Target, a glutaminase from Microbacterium: MEDLPTLLRETRERLAAVPRARLGEVRGPGRIRRLFGGRPVIAPADKVWHLGVLLVGEADVWATGTVLRAEREVIRGYSAESQRERAVIRGMAFRGGFATGETFHVEWSPIDVERITSGGSSGPVTWDGERLMLRWSPAGFLTPLADYLDERIRLAQG

Starting binder, a 119-residue nanobody: EVQLVESGGGLVQPGRSLTLSCAASGFPLLPYYMGWYRQAPGKQRELVAAIIFIFTGYADSVKGRFTISRDNAKNSIYLQMNSLRPEDTALYYCARFNIDNIDNPEIYWGQGTQVTVSS

Folding the sequences together gives this model.
């Protein structure tokens, strides 16, 4: 039976020289600040390596959500609702302390390593017998987790 | 600018083969999830085959008959379609996924190439 904590430790070791990005965390104004017009921001949180469908932090791992670059919000006749929504989110990140052009991650989902270690599934990670598998496509295609990590690490190292 | 241009479609008899090509420009293929979708008249667009790195996946209806491949030097993907059946008749699209979020992927489509399998 494969051991997820061992795979993650080996992954972090191989990526030690690879720069990390940041998770973004929504921080709202408190109740009092909201009454005086305070607005939510997206503040920098955990540092992560972005490995396709996975975000690997120093101690934790997440399923990748939306990847954006921070910039000042400039509202110019957007043609689609999704473009407008992204502009607002990028502005929230700029107000929250991300540098202009800095990549950040939102809508990520935690992966429960303990649940997987106990034989369960979490996010895109599941079992096929004693092998850990990763769902890498919307259609549900699986590949061995170790192989996916190896390919993503090699790509990140250059 | 991202562009996907499909070619290789046509009219063929059942049991014959075709190779579809998709030339990509504006991005390198290697880090991206690429695939072939198809849409028959009156039906939803469905995934046929997908590739990332050395990993491939196929819809059950085409396993053993279709093979997806990638040529990084030509920045192209291919779909080898063997033992074609009338139910394979569809407009075939090349697609690139921003698959970091597999639950809500952003998909870039080509124009499509028609495959018609008829006696």
């Amino acid at each position: 039976m494969e051991d997820l904590p061992t795979l993650l430790r080996e992954t972090r070791e191989r990526l030690a020289a690879v720069p990390r990005a940041r998770l973004g965390e929504v921080r709202g104004p408190g109740r009092i600040r909201r009454l005086f017009g305070g607005r939510p921001v997206i503040a920098p949180a955990d540092k992560v390596w972005h490995l396709g469908v996975l975000l690997v932090g120093e101690a934790d791992v997440w399923a990748t959500g939306t990847v954006l670059r921070a910039e000042r919000e400039v509202i110019r006749g957007y043609s689609a609702e999704s473009q407008r929504e992204r502009a607002v989110i990028r502005g929230m990140a700029f107000r929250g302390g991300f540098a202009t052009g800095e990549t950040f991650h939102v809508e990520w989902s935690p992966i429960d390593v303990e649940r997987i270690t106990s034989g369960g599934s979490s996010g895109p990670v599941t079992w096929d017998g004693e092998r850990l598998m990763l769902r890498w496509s919307p259609a549900g295609f699986l590949t061995p987790l170790a192989d996916y990590l190896d390919e993503r690490i090699r790509l990140a190292q250059g | 600018e991202v562009q996907l241009v499909e070619s290789g479609g046509g009219l063929v008899q059942p049991g014959r083969s075709l190779t579809l090509s998709c030339a990509a420009s504006g991005f390198p293929l290697l880090p991206y999830y690429m695939g072939w979708y198809r849409q028959a008249p009156g039906k939803q667009r469905e995934l046929v085959a997908a590739i990332i790195f050395i990993f491939t996946g196929y819809a059950d209806s085409v396993k053993g008959r279709f093979t997806i491949s990638r040529d990084n030097a030509k920045n192209s993907i291919y779909l080898q379609m063997n033992s074609l059946r009338p139910e394979d008749t569809a407009l075939y699209y090349c697609a690139r996924f921003n698959i970091d979020n597999i639950d809500n992927p952003e998909i870039y489509w080509g124009q499509g190439t028609q495959v018609t399998v008829s006696s």

The site centres on the target loop from R135 to F141, flanked by a helix bearing Y148, E151, R152 and L155 and by a patch around H50 and G65. Numbering runs sequentially along each chain, without an antibody scheme. All structures and outcomes here are computed, and none has been tested experimentally.

## Variant 1: F53E, A59N and D100Q

The starting design is the current lead. Its F53 rests on target E151, R152 and L155, its A59 has no stable contact, and its D100 hydrogen-bonds to target H50 and touches T64. What verdict would you give F53E, A59N and D100Q together?

Prediction: Strongly unfavourable; binding goes down.

No reliable pose emerges. Putting glutamate beside target E151 may cause repulsion, but the three edits cannot be separated.

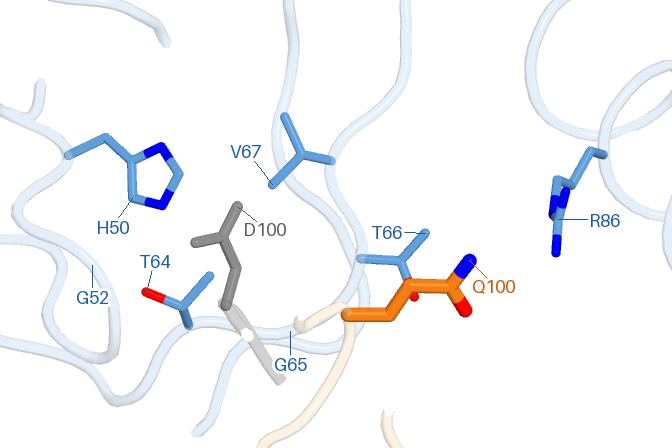
D100Q near target H50 and T64, overlaid on the earlier pose, with the old side chain gray, the new one orange and target residues blue. The close-ups each come from a single predicted structure, whose polar contacts are dashed; the text goes by what most predictions agree on, which may be fewer bonds.

## Variant 2: Y58R

Binder Y58, in CDR2, only grazes target F141. How should Y58R rank against the current lead?

Prediction: Far below it.

The binder can no longer be placed with confidence. So slight a contact hardly explains this, though the tyrosine may help support CDR2.

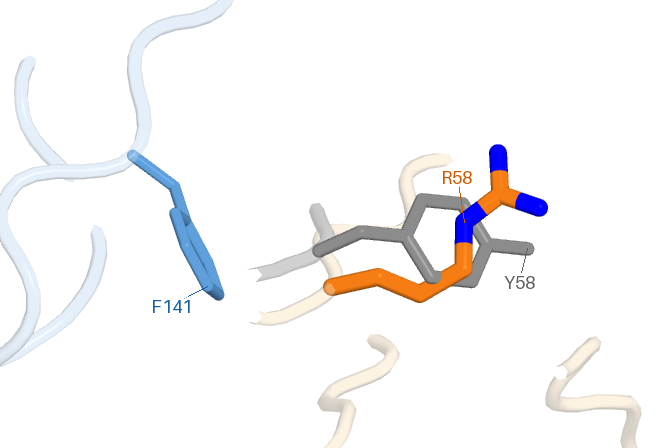
Y58R beside target F141.

## Variant 3: I52L

In CDR2, binder I52 sits against target W136. Is I52L, which moves a side-chain branch one carbon outward, likely to harm binding?

Prediction: No, it is likely to help greatly, and this variant becomes the current lead.

L52 still meets target W136, and binder Y33 gains a hydrogen bond to target S137. Leucine's shape probably fits the tryptophan better, letting neighbouring residues settle against the loop.

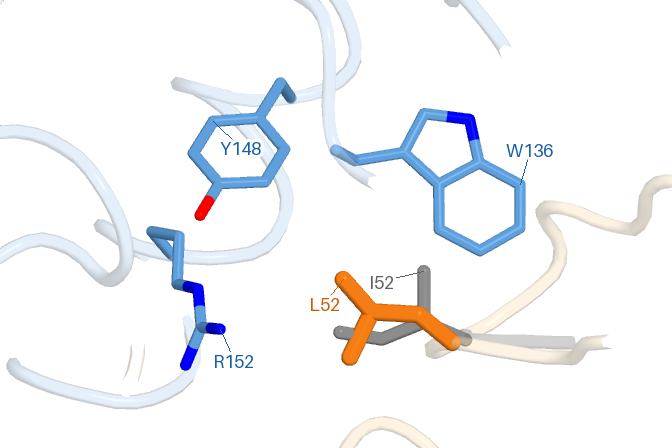
I52L with target W136, Y148 and R152.

## Variant 4: I102E

Binder I102, in CDR3, lies against target R135. True or false: I102E would cost the binder some binding?

Prediction: True, much of it is lost.

The complex has no dependable pose. Glutamate could in principle pair with arginine, but this position seems to need nonpolar packing, and burying a charge is costly.

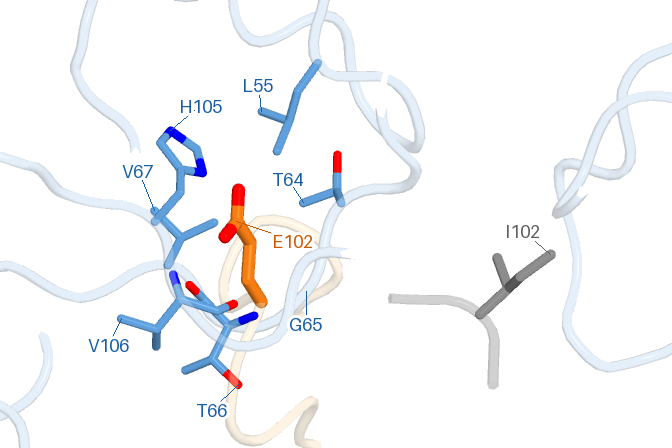
I102E overlaid on the earlier pose, near target T64, G65 and V67.

## Variant 5: Y108L

Binder Y108, at the end of CDR3, makes no lasting contact with the target. How does predicted affinity change with Y108L?

Prediction: It holds about steady, and the current lead stays.

Leucine makes no stable contact either, suggesting that the aromatic ring contributes little here.

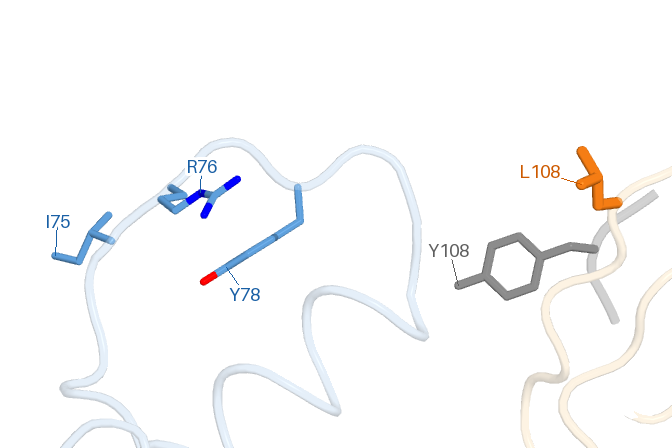
Y108L with target I75, R76 and Y78.

## Variant 6: I107F

Its CDR3 neighbour I107 also lacks a consistent target contact. What is your verdict on I107F?

Prediction: Very unfavourable; binding drops sharply.

F107 finds no steady partner, so contacts do not explain the loss. The larger ring may disturb how CDR3 folds against the rest of the nanobody.

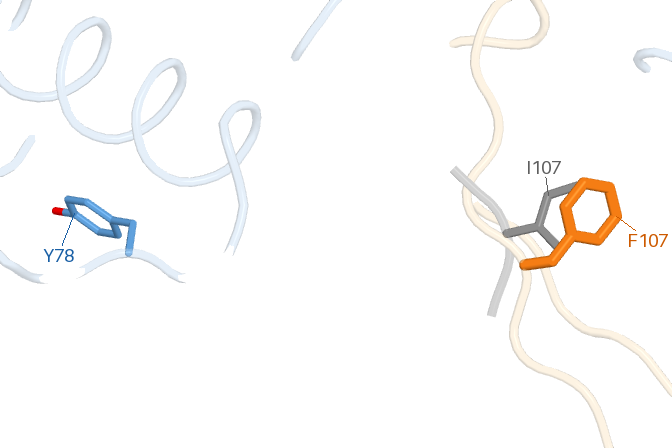
I107F with target Y78.

## Variant 7: D100N, N101Y and I102Y

In CDR3, D100 hydrogen-bonds to target H50 and touches G52 and T64, while binder N101 and I102 meet target G65 and R135, respectively. Where does a variant with D100N, N101Y and I102Y rank?

Prediction: Far below the current lead.

No convincing pose is found. Two adjacent tyrosines may overcrowd the loop, although this variant cannot assign blame to any one edit.

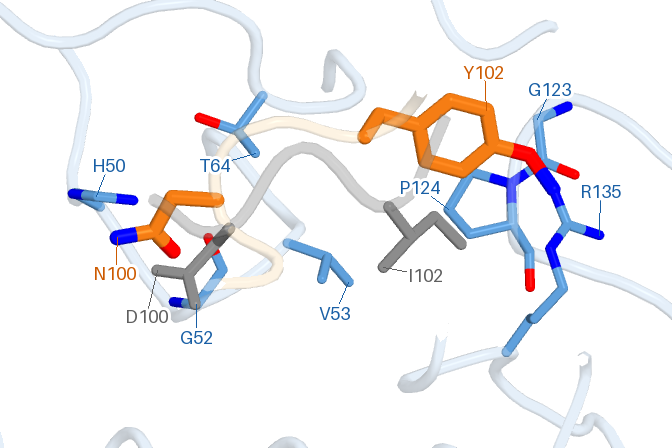
I102Y and D100N among target H50, V53, T64 and R135.

## Variant 8: L52M

Binder L52 leans on target W136. Is L52M, with its longer, unbranched side chain, likely to be harmful?

Prediction: Yes, likely very harmful to binding.

Methionine keeps the contact with target W136 and also reaches Y148. Touching more need not mean fitting better: a flexible chain may fill this space less snugly than leucine.

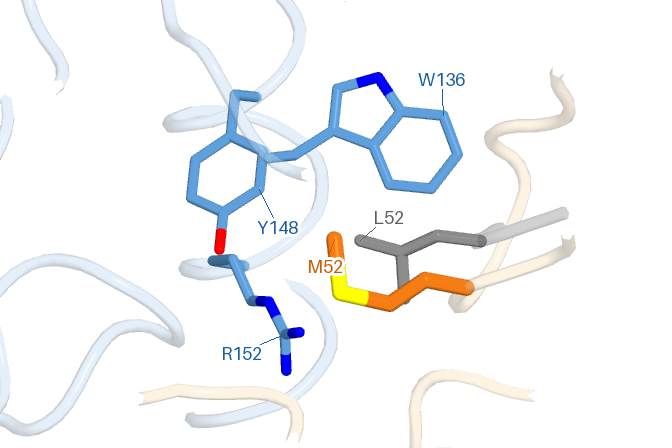
L52M with target W136, Y148 and R152.

## Variant 9: N98V

Binder N98, in CDR3, has no regular partner on the target. True or false: N98V would weaken binding?

Prediction: True, binding is lost.

Valine also makes no stable contact, leaving the cause unclear. Its branch close to the backbone might restrict the shapes CDR3 can adopt.

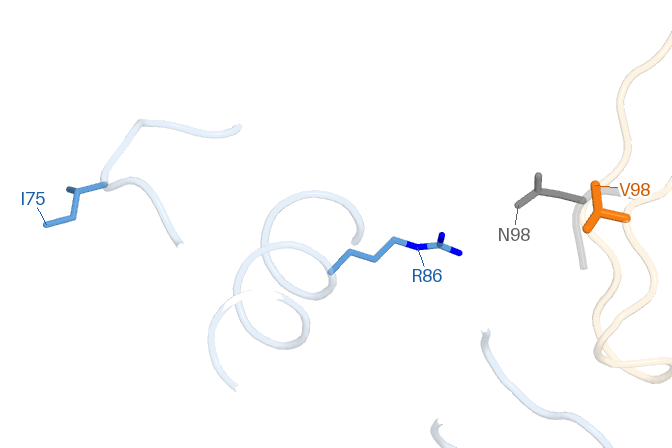
N98V with target I75 and R86.

## Variant 10: F55K

Binder F55, in CDR2, nestles among target W136, T143, D147, Y148 and E151. What happens to predicted affinity with F55K?

Prediction: It falls steeply.

The binder's placement becomes uncertain. Two acidic neighbours might seem to welcome lysine, but it probably cannot replace a broad ring packed against two aromatic side chains.

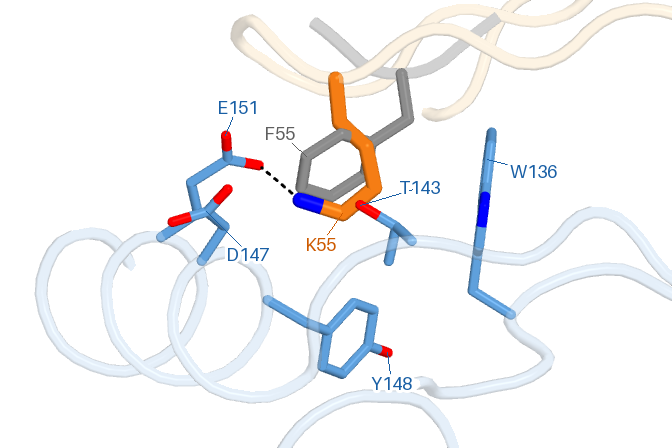
F55K among target W136, T143, D147, Y148 and E151.

## Variant 11: D100P

Binder D100 hydrogen-bonds to target H50 and lies against G52 and T64. What verdict does D100P deserve?

Prediction: Strongly unfavourable; binding goes down.

Proline touches target T64 and V67 but gives up H50 and G52. The missing hydrogen bond may matter, as may the constraint that proline's ring places on the CDR3 backbone.

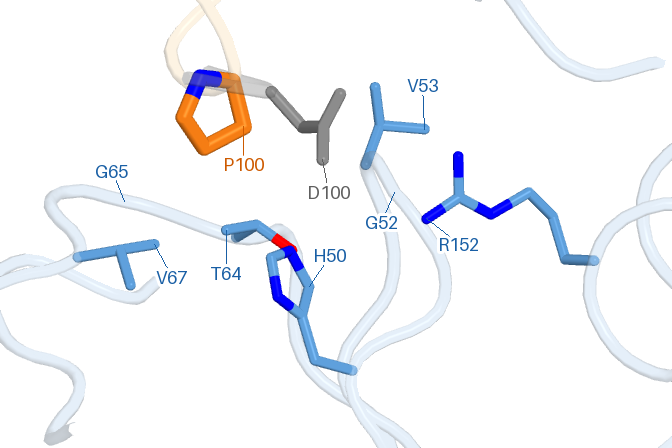
D100P with target H50, G52, T64 and V67.

## Variant 12: L52Y

L52Y puts an aromatic ring where the binder's leucine meets target W136. How should it rank against the current lead?

Prediction: Far below it.

Tyrosine contacts target W136 and Y148 and hydrogen-bonds to R152, while binder L47 picks up target A139. These gains do not explain the result. Since isoleucine and methionine also trail leucine, exact shape probably matters most here.

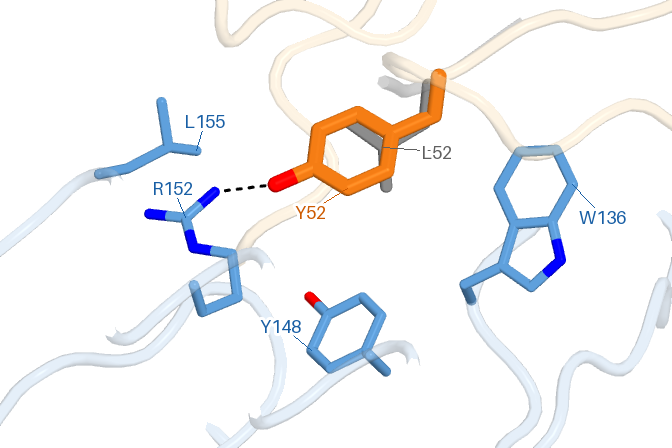
L52Y with target W136, Y148, R152 and L155.

## Variant 13: I99N

Binder I99, in CDR3, has no persistent contact with the target. Is I99N likely to harm binding?

Prediction: No, it is likely beneficial, and it joins I52L in the current lead.

Asparagine shows no stable contact in this variant either, so the reason is uncertain. A polar side chain may suit the loop's shape or exposure to water better.

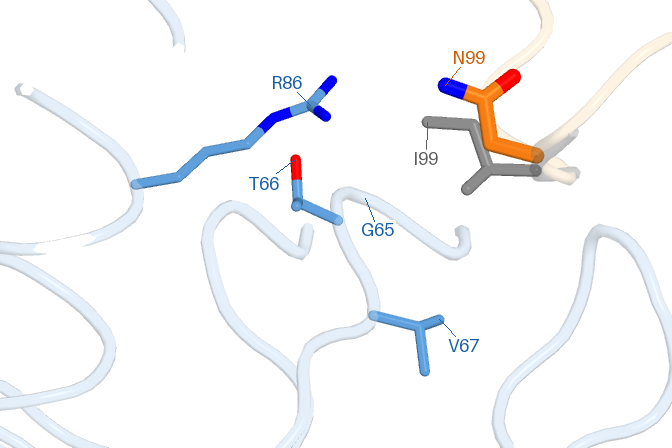
I99N with target G65, T66, V67 and R86.

## Variant 14: A50W, I51V and F55Y

In CDR2, A50 touches target W136 and F141, and binder I51 just brushes W136. Binder F55 contacts target W136, T143, D147, Y148 and E151. True or false: combining A50W, I51V and F55Y would cost binding?

Prediction: True, and the loss is large.

No trustworthy pose results. Tryptophan may be too big for alanine's space, but the other two edits could also contribute.

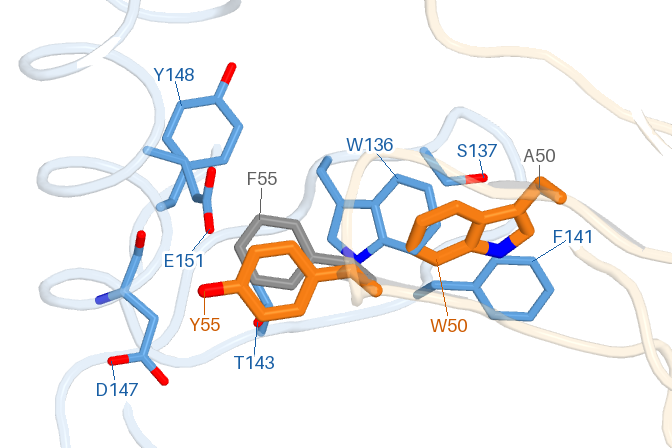
F55Y and A50W overlaid on the earlier pose, near target W136, F141 and Y148.

## Variant 15: G57N

Binder G57, in CDR2, makes only glancing contact with target W136 and F141. How does predicted affinity respond to G57N?

Prediction: It falls a long way.

Asparagine now rests against target F141. Glycine may be valuable because it leaves room for the target's rings, or because it allows a backbone shape that other residues resist.

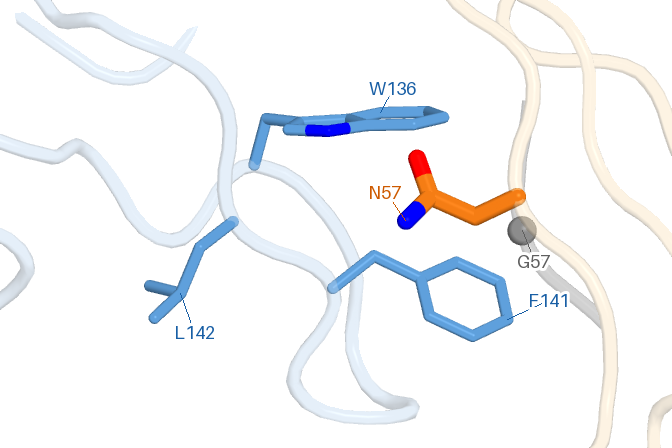
G57N with target W136, F141 and L142.

## Variant 16: N101Y

Binder N101, in CDR3, sits against target G65. What is your verdict on N101Y alone?

Prediction: Highly unfavourable; binding goes down.

Tyrosine contacts target P138 instead. Binder F97 loses its own contact with that proline, and binder D100 loses target H50 and G52. The bulky ring appears to displace CDR3, which could also have contributed in variant 7.

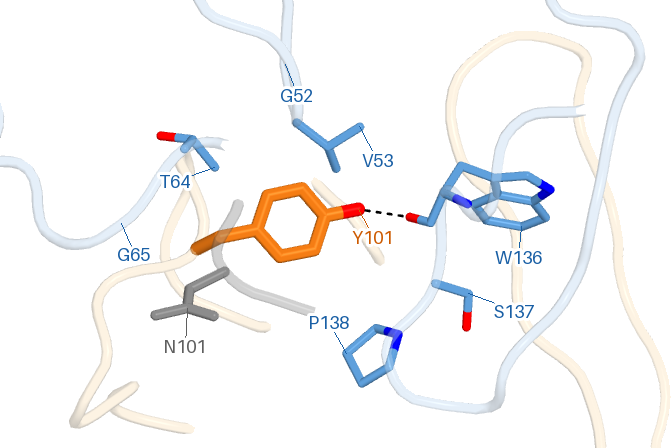
N101Y with target G52, G65, W136 and P138.

## Variant 17: L30R, Y33T and N98G

In CDR1, Y33 lies across target W136, S137 and P138 and hydrogen-bonds to S137. Binder L30, also in CDR1, and N98, in CDR3, have no steady contacts. How should L30R, Y33T and N98G together rank?

Prediction: Above the current lead, so all three are carried forward.

Binder R30 and P31 now touch target L155, and P31 forms a backbone hydrogen bond to target R152. Binder T33 keeps only target W136, while binder L52 adds target Y148. In exchange, binder F55 loses target E151, and binder D100 loses target H50 and G52.

The smaller residues may let CDR1 settle toward the helix, but no single edit can take the credit.

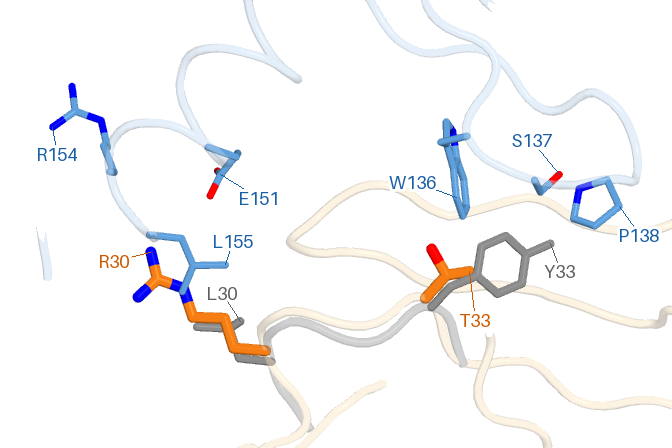
Y33T and L30R with target W136, S137, P138 and L155.

## What this target wants

The best design overall carries L30R, Y33T, I52L, N98G and I99N: EVQLVESGGGLVQPGRSLTLSCAASGFPLRPYTMGWYRQAPGKQRELVAAILFIFTGYADSVKGRFTISRDNAKNSIYLQMNSLRPEDTALYYCARFGNDNIDNPEIYWGQGTQVTVSS

It is predicted to bind far better than the start, with a confidently modelled interface.

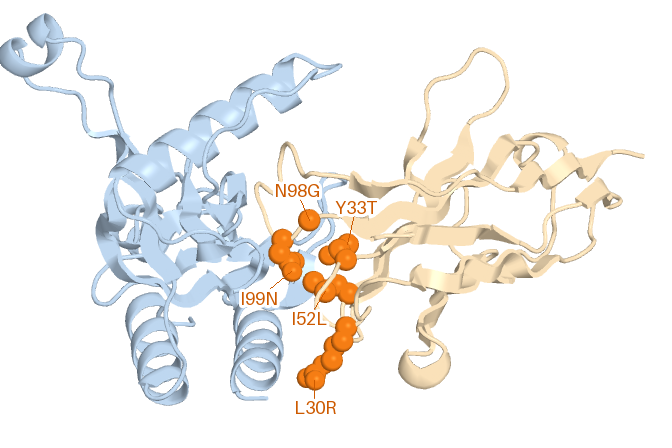
The final complex, with the target pale blue, the binder pale orange and side chains that differ from the start as orange spheres.

The predictions favour a closely fitted hydrophobic CDR2 around target W136: leucine at binder position 52, phenylalanine at 55 and glycine at 57. A small residue at 50 and phenylalanine at 53 also look suitable, though both changed only alongside other edits. In CDR1, R30 and P31 meet the target helix and T33 meets W136, with R30 and T33 supported only as a package with binder G98.

In CDR3, they favour asparagine at 99 and 101 and a nonpolar residue at 102. In the final model, binder N99 hydrogen-bonds to target R152 and makes a backbone hydrogen bond to H50, while binder N101 pairs backbone to backbone with target G65. Binder I102 lies against target V53 and R135 through S137, binder D103 forms a salt bridge with target R135, and binder F97 and P105 contact target P138.

The predictions argue against lysine at binder position 55, glutamate at 102, proline at 100, valine at 98 and aromatic rings at 52, 101 or 107. They also favour keeping binder Y58 and I107, which seem to matter despite having little or no contact with the target.